Interviewer: How does a small helical binder cover a greasy patch with charged side chains all around it? That is the problem at this site on a PIN domain-containing protein from Cytophagales.

The target sequence is: MINRVVVDTNLWISFLITRKYSFLETLINSNKIKLLFSSELLTEFIEVAKRPKFKSYFNESDLDRILQFMKEFSELIEIQSDVHLCRDENDDFLINLCIDGNANYLLTGDHDLLSIGVINNTKIVSYGDFMEEMSLH

The starting 80-residue minibinder is: NEAEELAEETLDAAREYAEENGKLTENIEEALDELKEAKENGDVDKALDTVSEYAKIMSIRILEYLIFVVQLVIELKRSQ

Predicted starting complex, target first:
């Protein structure tokens, strides 16, 4: 079974800046996970990456590499659901992406999202807890 | 150079796809024109702005084309 995984915007930014996403590459290359993406997630990623406080931490080669990673290893999902569960309605698209993409995991550091716990078949977890869970298998 | 030629071909392919599928709207035409201009100038910031502005109104296939164009604009800027 291939786990379908949504990575939230801030975690993508962390990957862009730190360049530390080899754990995900390992899982993808062993056919254990598939990443899910959407236009809304891409739009937010670009908007955040262009903020001055983040722009100094990466160069255009880093950006090209993460864009290639997203393109090569992500399935692009057209969001059609309109569920409203988040305190910040700007985060509802992540929940709707999980629903429409049949996600098994949403990876996030956002405590409001983490407090939801589970939506349908999607377990909402931190990246650290995800890594620990995937390493047991 | 190869990156510039490929970016032009990719933009042409995106336009053709949009026309054939009845999706060539005024906004999509503007996005394509802005990316053509960004390509000509090696303007990565403009390419990113364009994709960010129009991504939500694009079909997935058009968006995939335009992400590839952004990568080619990055390559063009690096070759300067």
């Amino acid at each position: 079974m291939i786990n379908r995984v949504v990575v939230d915007t801030n975690l993508w930014i962390s990957f862009l800046i730190t360049r530390k996403y080899s754990f995900l590459e390992t899982l993808i290359n062993s056919n254990k996970i598939k990443l899910l993406f959407s236009s809304e997630l891409l739009t937010e990623f670009i908007e955040v990456a262009k903020r001055p406080k983040f722009k100094s931490y990466f160069n255009e080669s880093d950006l090209d590499r993460i864009l290639q990673f997203m393109k090569e290893f992500s399935e692009l999902i057209e969001i059609q659901s309109d569920v409203h569960l988040c305190r910040d309605e700007n985060d509802d698209f992540l929940i709707n992406l999980c629903i429409d993409g049949n996600a098994n995991y949403l990876l996030t550091g956002d405590h409001d999202l983490l407090s939801i716990g589970v939506i349908n078949n999607t377990k909402i977890v931190s990246y650290g807890d995800f890594m620990e869970e995937m390493s047991l298998h | 150079n190869e990156a510039e030629e490929l970016a032009e071909e990719t933009l042409d392919a995106a336009r053709e796809y949009a026309e054939e599928n009845g999706k060539l709207t005024e906004n999509i035409e503007e996005a394509l024109d802005e990316l053509k201009e960004a390509k000509e100038n090696g303007d990565v910031d403009k390419a990113l702005d364009t994709v960010s502005e129009y991504a939500k109104i694009m079909s997935i296939r058009i968006l995939e084309y335009l992400i590839f164009v952004v990568q080619l604009v990055i390559e063009l800027k690096r070759s300067q």

Designer: The site lies mostly on helices, with a strand and loop alongside, and the binder meets it with its third and fourth helices. Every structure and change in binding here is a prediction, with no measurement behind it. Each design is compared with its parent, the best design so far.

Interviewer: Is the binder mutation L48I favourable or unfavourable?

Designer: Strongly unfavourable, as predicted. Leu48, on helix 3, rests against target Ile46 and Leu63, and the variant has no reliable bound pose. Isoleucine is just as greasy but branches nearer the backbone, so shape probably matters.

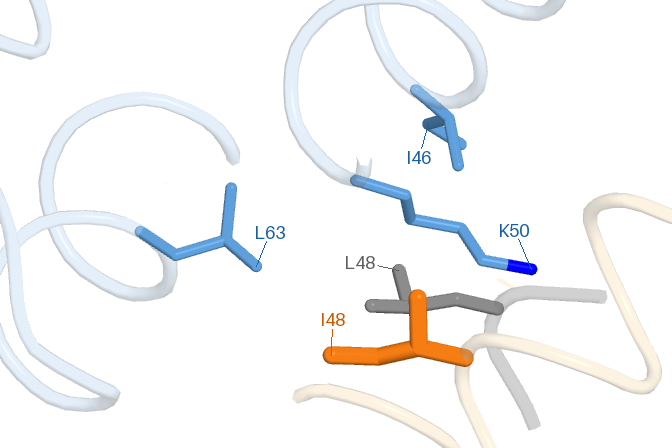
L48I beside target Ile46, Lys50 and Leu63, with the old side chain gray, the new one orange and target residues blue. Here and below, any dashes link polar atoms that lie close in one sampled model; only those that persist from model to model count as bonds in the text.

Interviewer: Which binds more strongly, Q71K or the parent?

Designer: The parent, by a wide predicted margin. Binder Gln71, on helix 4, hydrogen-bonds to target Asp64, Gln68 and Lys71 and touches Leu67. The variant cannot be placed confidently. An amide both donates and accepts hydrogen bonds, whereas lysine only donates and may repel target Lys71.

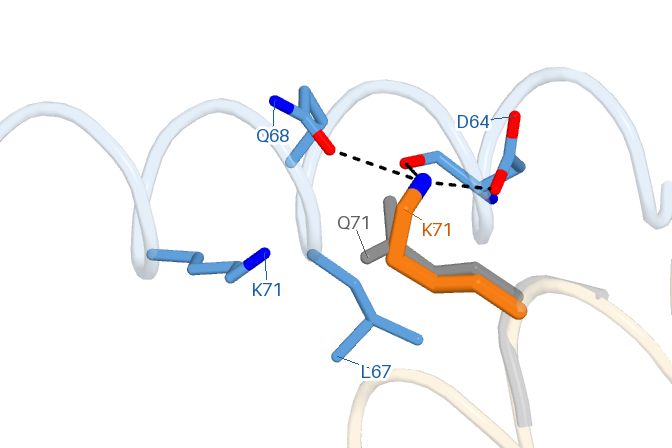
Q71K with target Asp64, Leu67, Gln68 and Lys71.

Interviewer: Will D49L with R78F bind worse?

Designer: Yes, far worse in the prediction. Binder Asp49 forms a salt bridge with target Lys50, while binder Arg78 grazes target Ser61. No dependable pose remains. Losing the bridge is a plausible cause, but the mutations come together.

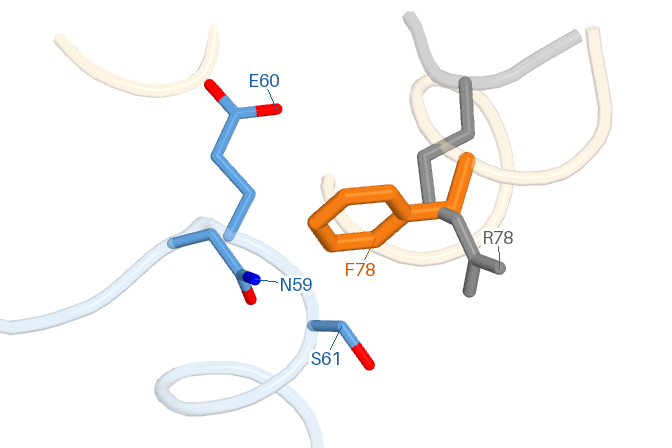
R78F with target Asn59, Glu60 and Ser61.

Interviewer: Is L63W with F68I favourable?

Designer: It is predicted to be very unfavourable. On helix 4, Leu63 lies against target Ser39 and Leu42, and Phe68 just brushes target Lys71. Tryptophan may be too bulky, though two mutations and an uncertain pose leave that open.

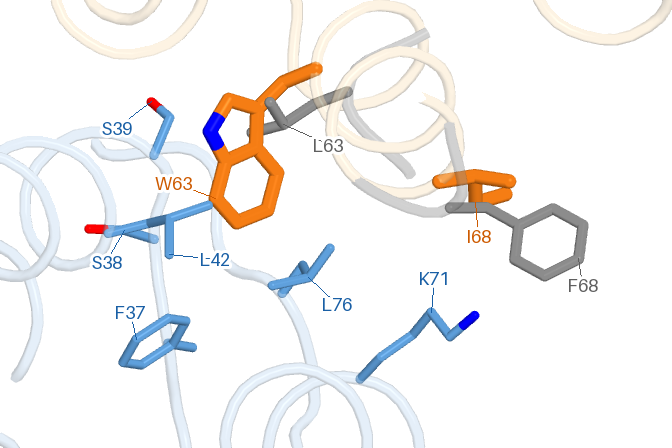
L63W and F68I with target Ser39, Leu42, Lys71 and Leu76.

Interviewer: How does D45G rank against the parent?

Designer: The parent is expected to bind much more strongly. Glycine removes binder Asp45's salt bridge to target Lys55 and may also loosen helix 3. No convincing complex emerges.

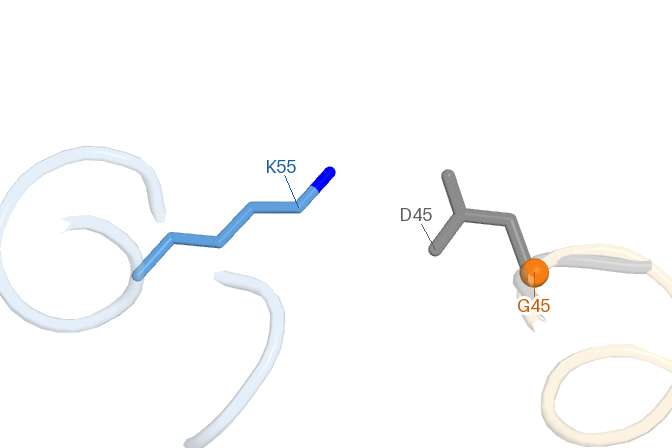
D45G with target Lys55.

Interviewer: Is D49F going to bind worse?

Designer: Yes, much worse as modelled, with no trustworthy pose. This time binder Asp49 changes alone. Both designs with a hydrophobic residue here suffer, suggesting that pairing with target Lys50 matters.

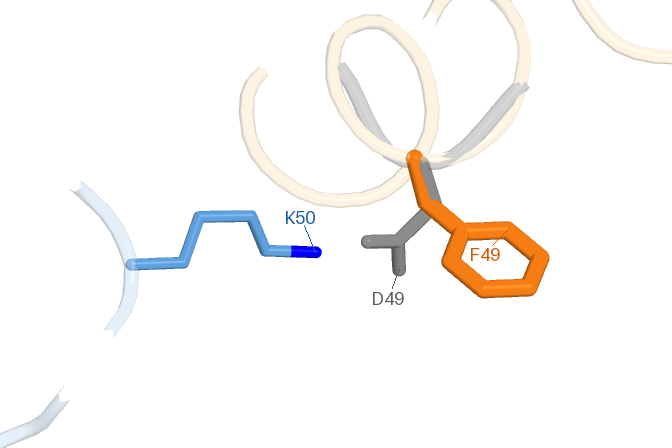
D49F laid onto the parent's pose beside target Lys50.

Interviewer: Is L63F favourable or unfavourable?

Designer: Very unfavourable, by prediction. Binder Leu63 fits against target Ser39 and Leu42, but phenylalanine leaves the docking uncertain. Alongside the tryptophan design, this suggests little room for an aromatic ring.

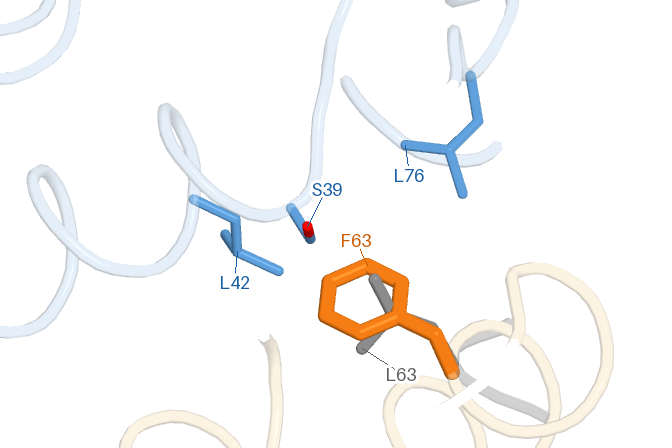
L63F with target Ser39, Leu42 and Leu76.

Interviewer: Which is stronger, D45T with R78H or the parent?

Designer: The parent, by a large computed margin. Threonine cannot keep the salt bridge to target Lys55, and histidine replaces an arginine that hardly reaches target Ser61. I suspect the bridge, given D45G, but there is no reliable pose to inspect.

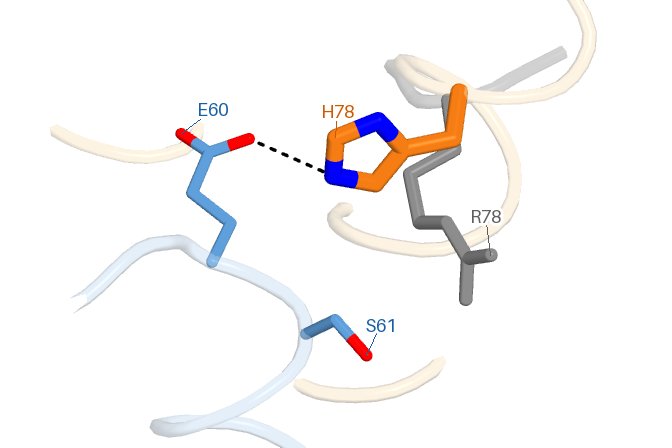
R78H with target Glu60 and Ser61.

Interviewer: Will K23Q with E53K bind worse?

Designer: No, it is predicted to bind better, and it becomes the parent. Binder position 23 is in a loop and 53 is on helix 3, and neither steadily contacts the target before or after. Binder Phe68 now settles against target Lys71, but the contacts don't explain how either mutation would help.

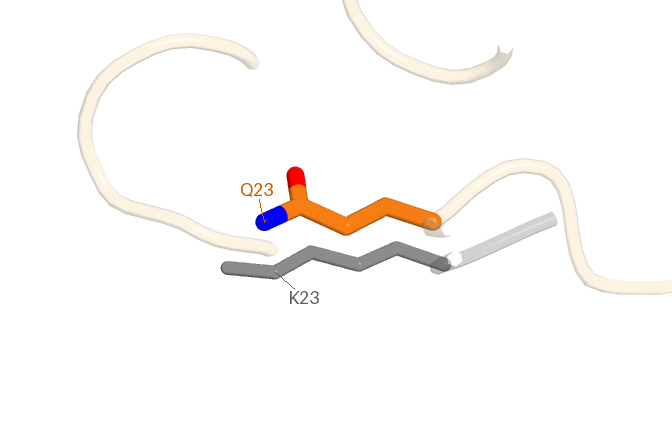
K23Q, with no target residue near enough to draw.

Interviewer: Is S52A with E64K favourable?

Designer: Favourable in the prediction, so both carry forward. Binder position 52 still touches target Ile46, position 64 still touches target Leu76, and binder Val51 gains contact with Ile46. Alanine suits a helix and a greasy neighbour, while lysine may suit the site's acidic residues. Neither can take the credit alone.

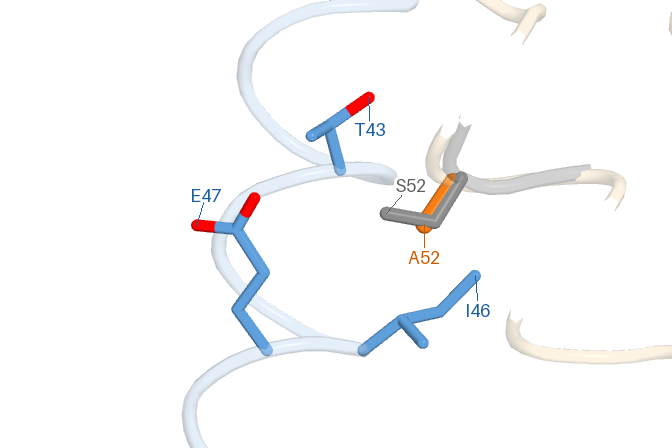
S52A with target Thr43, Ile46 and Glu47.

Interviewer: How does L48I rank against this parent?

Designer: The parent's predicted binding is far stronger. Leucine's fit against target Ile46 and Leu63 again gives way to an uncertain pose, so the intervening mutations have not made isoleucine acceptable.

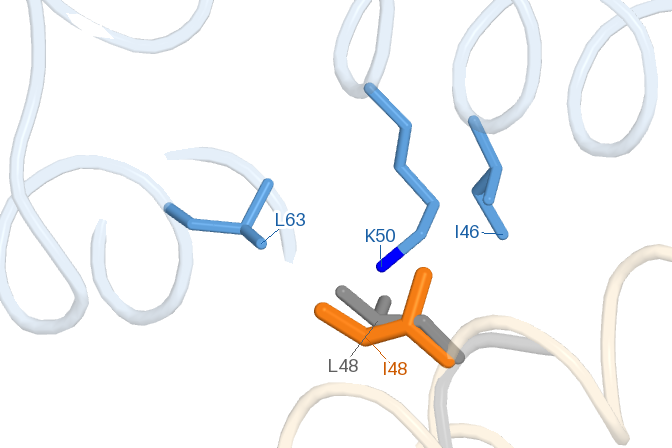
L48I with target Ile46, Lys50 and Leu63.

Interviewer: Will L48F with F68A bind worse?

Designer: Yes, far worse as computed. A ring replaces the leucine against target Ile46 and Leu63, and alanine removes the ring lying on target Lys71. Either could explain why no credible pose appears.

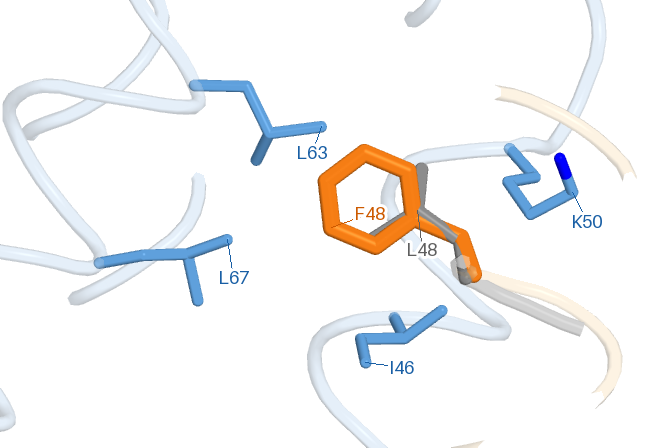
L48F with target Ile46, Lys50, Leu63 and Leu67.

Interviewer: Is L48R with R78H favourable or unfavourable?

Designer: The prediction is sharply unfavourable, with no settled pose. Binder Arg78 only skims target Ser61, so the likelier problem is a charge at position 48 facing the target's hydrophobic Ile46 and Leu63. The pair doesn't isolate that.

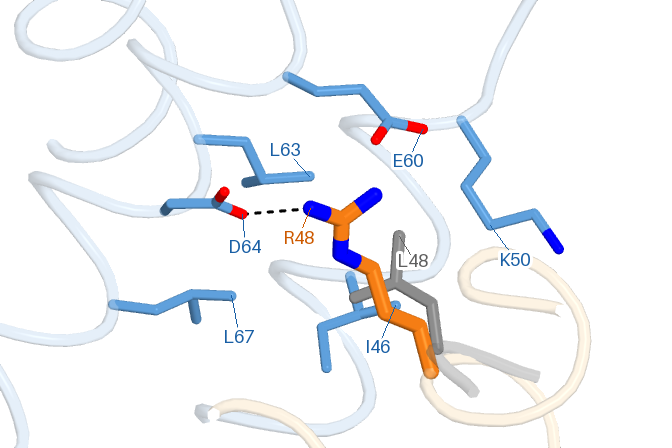
L48R with target Ile46, Lys50, Glu60, Leu63, Asp64 and Leu67.

Interviewer: Which binds more strongly, D45E with I60R or the parent?

Designer: The parent, by far, in the prediction. Its Asp45 now bridges target Lys50 and Lys55, whereas glutamate reaches only Lys55. Its Ile60 covers target Leu76 and Ile77, whereas arginine keeps only Leu76. Binder Lys64 trades its Leu76 contact for hydrogen bonds to the target backbone at Lys71 and Ser74, and binder Leu63 picks up Leu76. Binder Lys56 and Val70 lose target Thr43 and Leu67, respectively. The new contacts apparently don't repay the losses, and either mutation could be responsible.

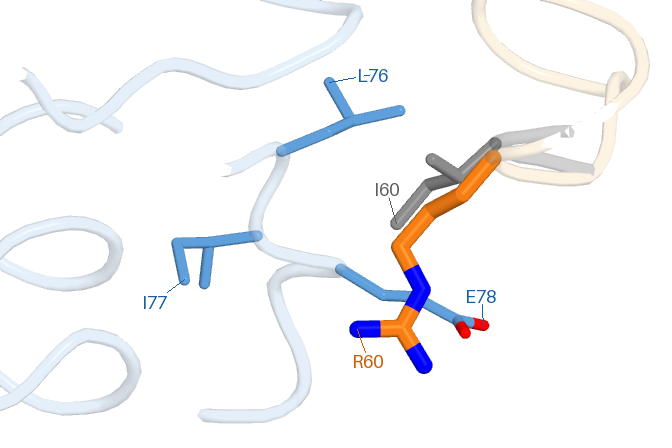
I60R with target Leu76, Ile77 and Glu78.

Interviewer: Is K77Q going to bind worse?

Designer: Yes, it is predicted to be worse. Lys77, near the end of helix 4, lies along target Glu60 and forms a salt bridge with it. Neutral glutamine scarcely reaches that residue, so the cost probably reflects both charge and packing.

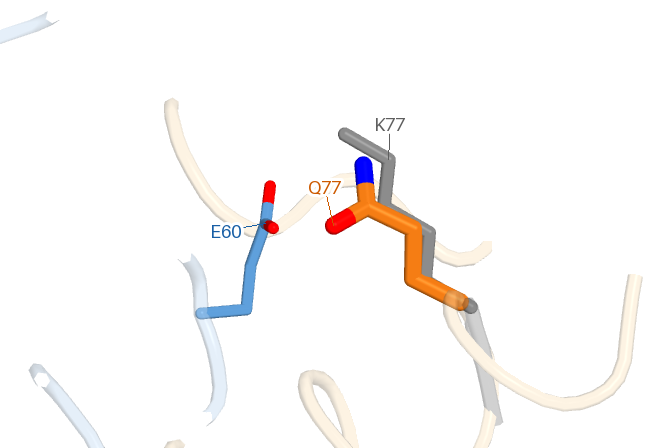
K77Q with target Glu60.

Interviewer: Is V51L favourable?

Designer: Favourable as modelled, and it becomes the parent. On helix 3, valine touches target Ile46, while the longer leucine reaches Leu42 too. Fuller coverage of this patch seems to outweigh losses elsewhere: binder Ile60 leaves target Ile77, binder Val70 leaves target Leu67, and binder Gln71 loses a hydrogen bond to the backbone of target Asp64.

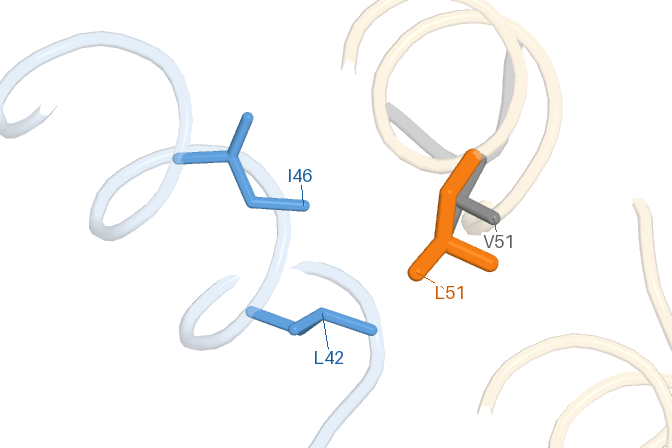
V51L with target Leu42 and Ile46.

Interviewer: How does F68E rank against the parent?

Designer: The variant is predicted to be stronger, and it is kept. Binder Phe68 simply leans on target Lys71. Glutamate preserves that contact and adds a salt bridge, the likely source of the gain.

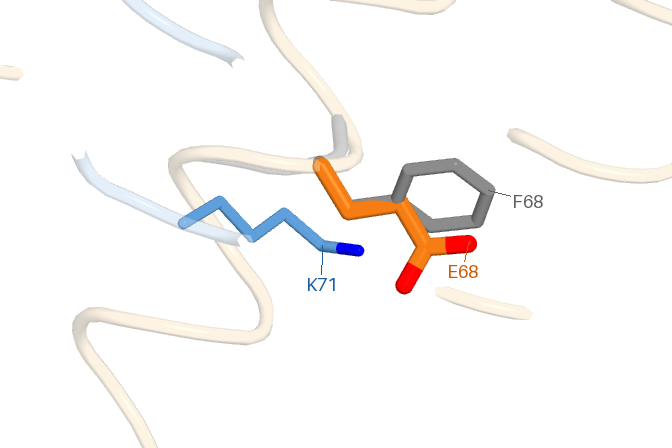
F68E with target Lys71.

Interviewer: Will K56L bind worse?

Designer: Yes, far worse by prediction. Lys56, on helix 3, rests against target Glu40. Leucine keeps that contact and adds target Ser39, but binder Glu68 loses its packing against target Lys71, and binder Arg78 loses a hydrogen bond to target Ser61. A positive charge near Glu40 may help position the binder even without a salt bridge.

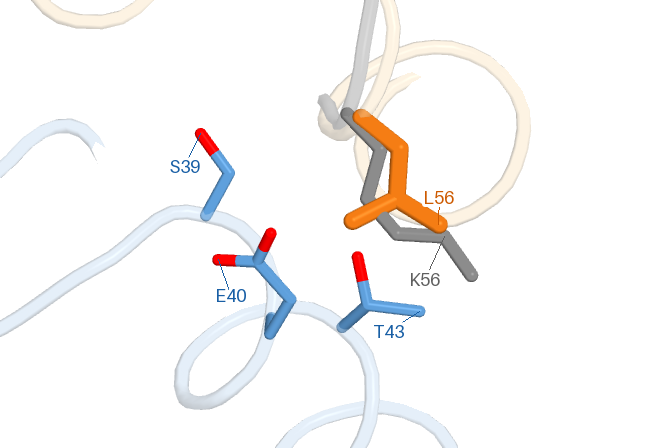
K56L with target Ser39, Glu40 and Thr43.

Interviewer: Which design is best overall?

Designer: The one carrying K23Q, V51L, S52A, E53K, E64K and F68E. It is predicted to bind far better than the start, with a confidently modelled interface.

Its sequence is: NEAEELAEETLDAAREYAEENGQLTENIEEALDELKEAKENGDVDKALDTLAKYAKIMSIRILKYLIEVVQLVIELKRSQ

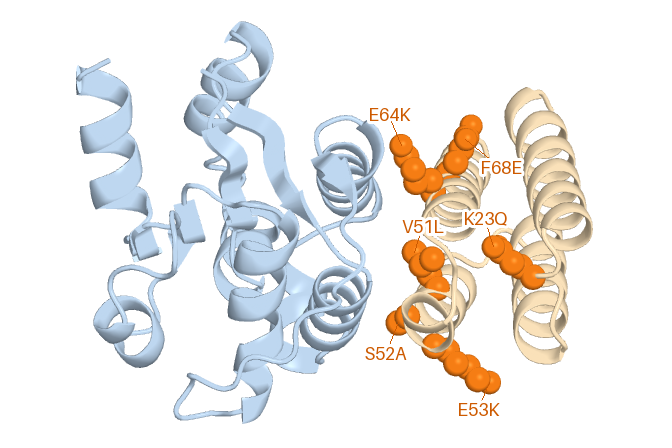
The final complex, with the target pale blue, the binder pale orange and side chains that differ from the start as orange spheres.

Interviewer: What does this target want from a binder?

Designer: The predictions favour a well-fitted aliphatic centre. Binder Leu48, Leu51 and Ala52 gather around target Ile46, binder Leu51, Leu63 and Ile67 cover target Leu42, and binder Ile60 and Lys64 lie on target Leu76.

Around that centre, they favour complementary polar groups. Acids at binder positions 45, 49 and 68 pair with target Lys55, Lys50 and Lys71. Lysines at binder positions 56 and 77 face target Glu40 and Glu60, and binder Gln71 hydrogen-bonds to target Asp64.

On the binder, they disfavour isoleucine at 48, an aromatic ring at 63, lysine at 71, and the uncharged replacements tried at 45, 49, 56 and 77. Phenylalanine or arginine at 48 and arginine at 60 also look risky, though each appears only alongside another mutation.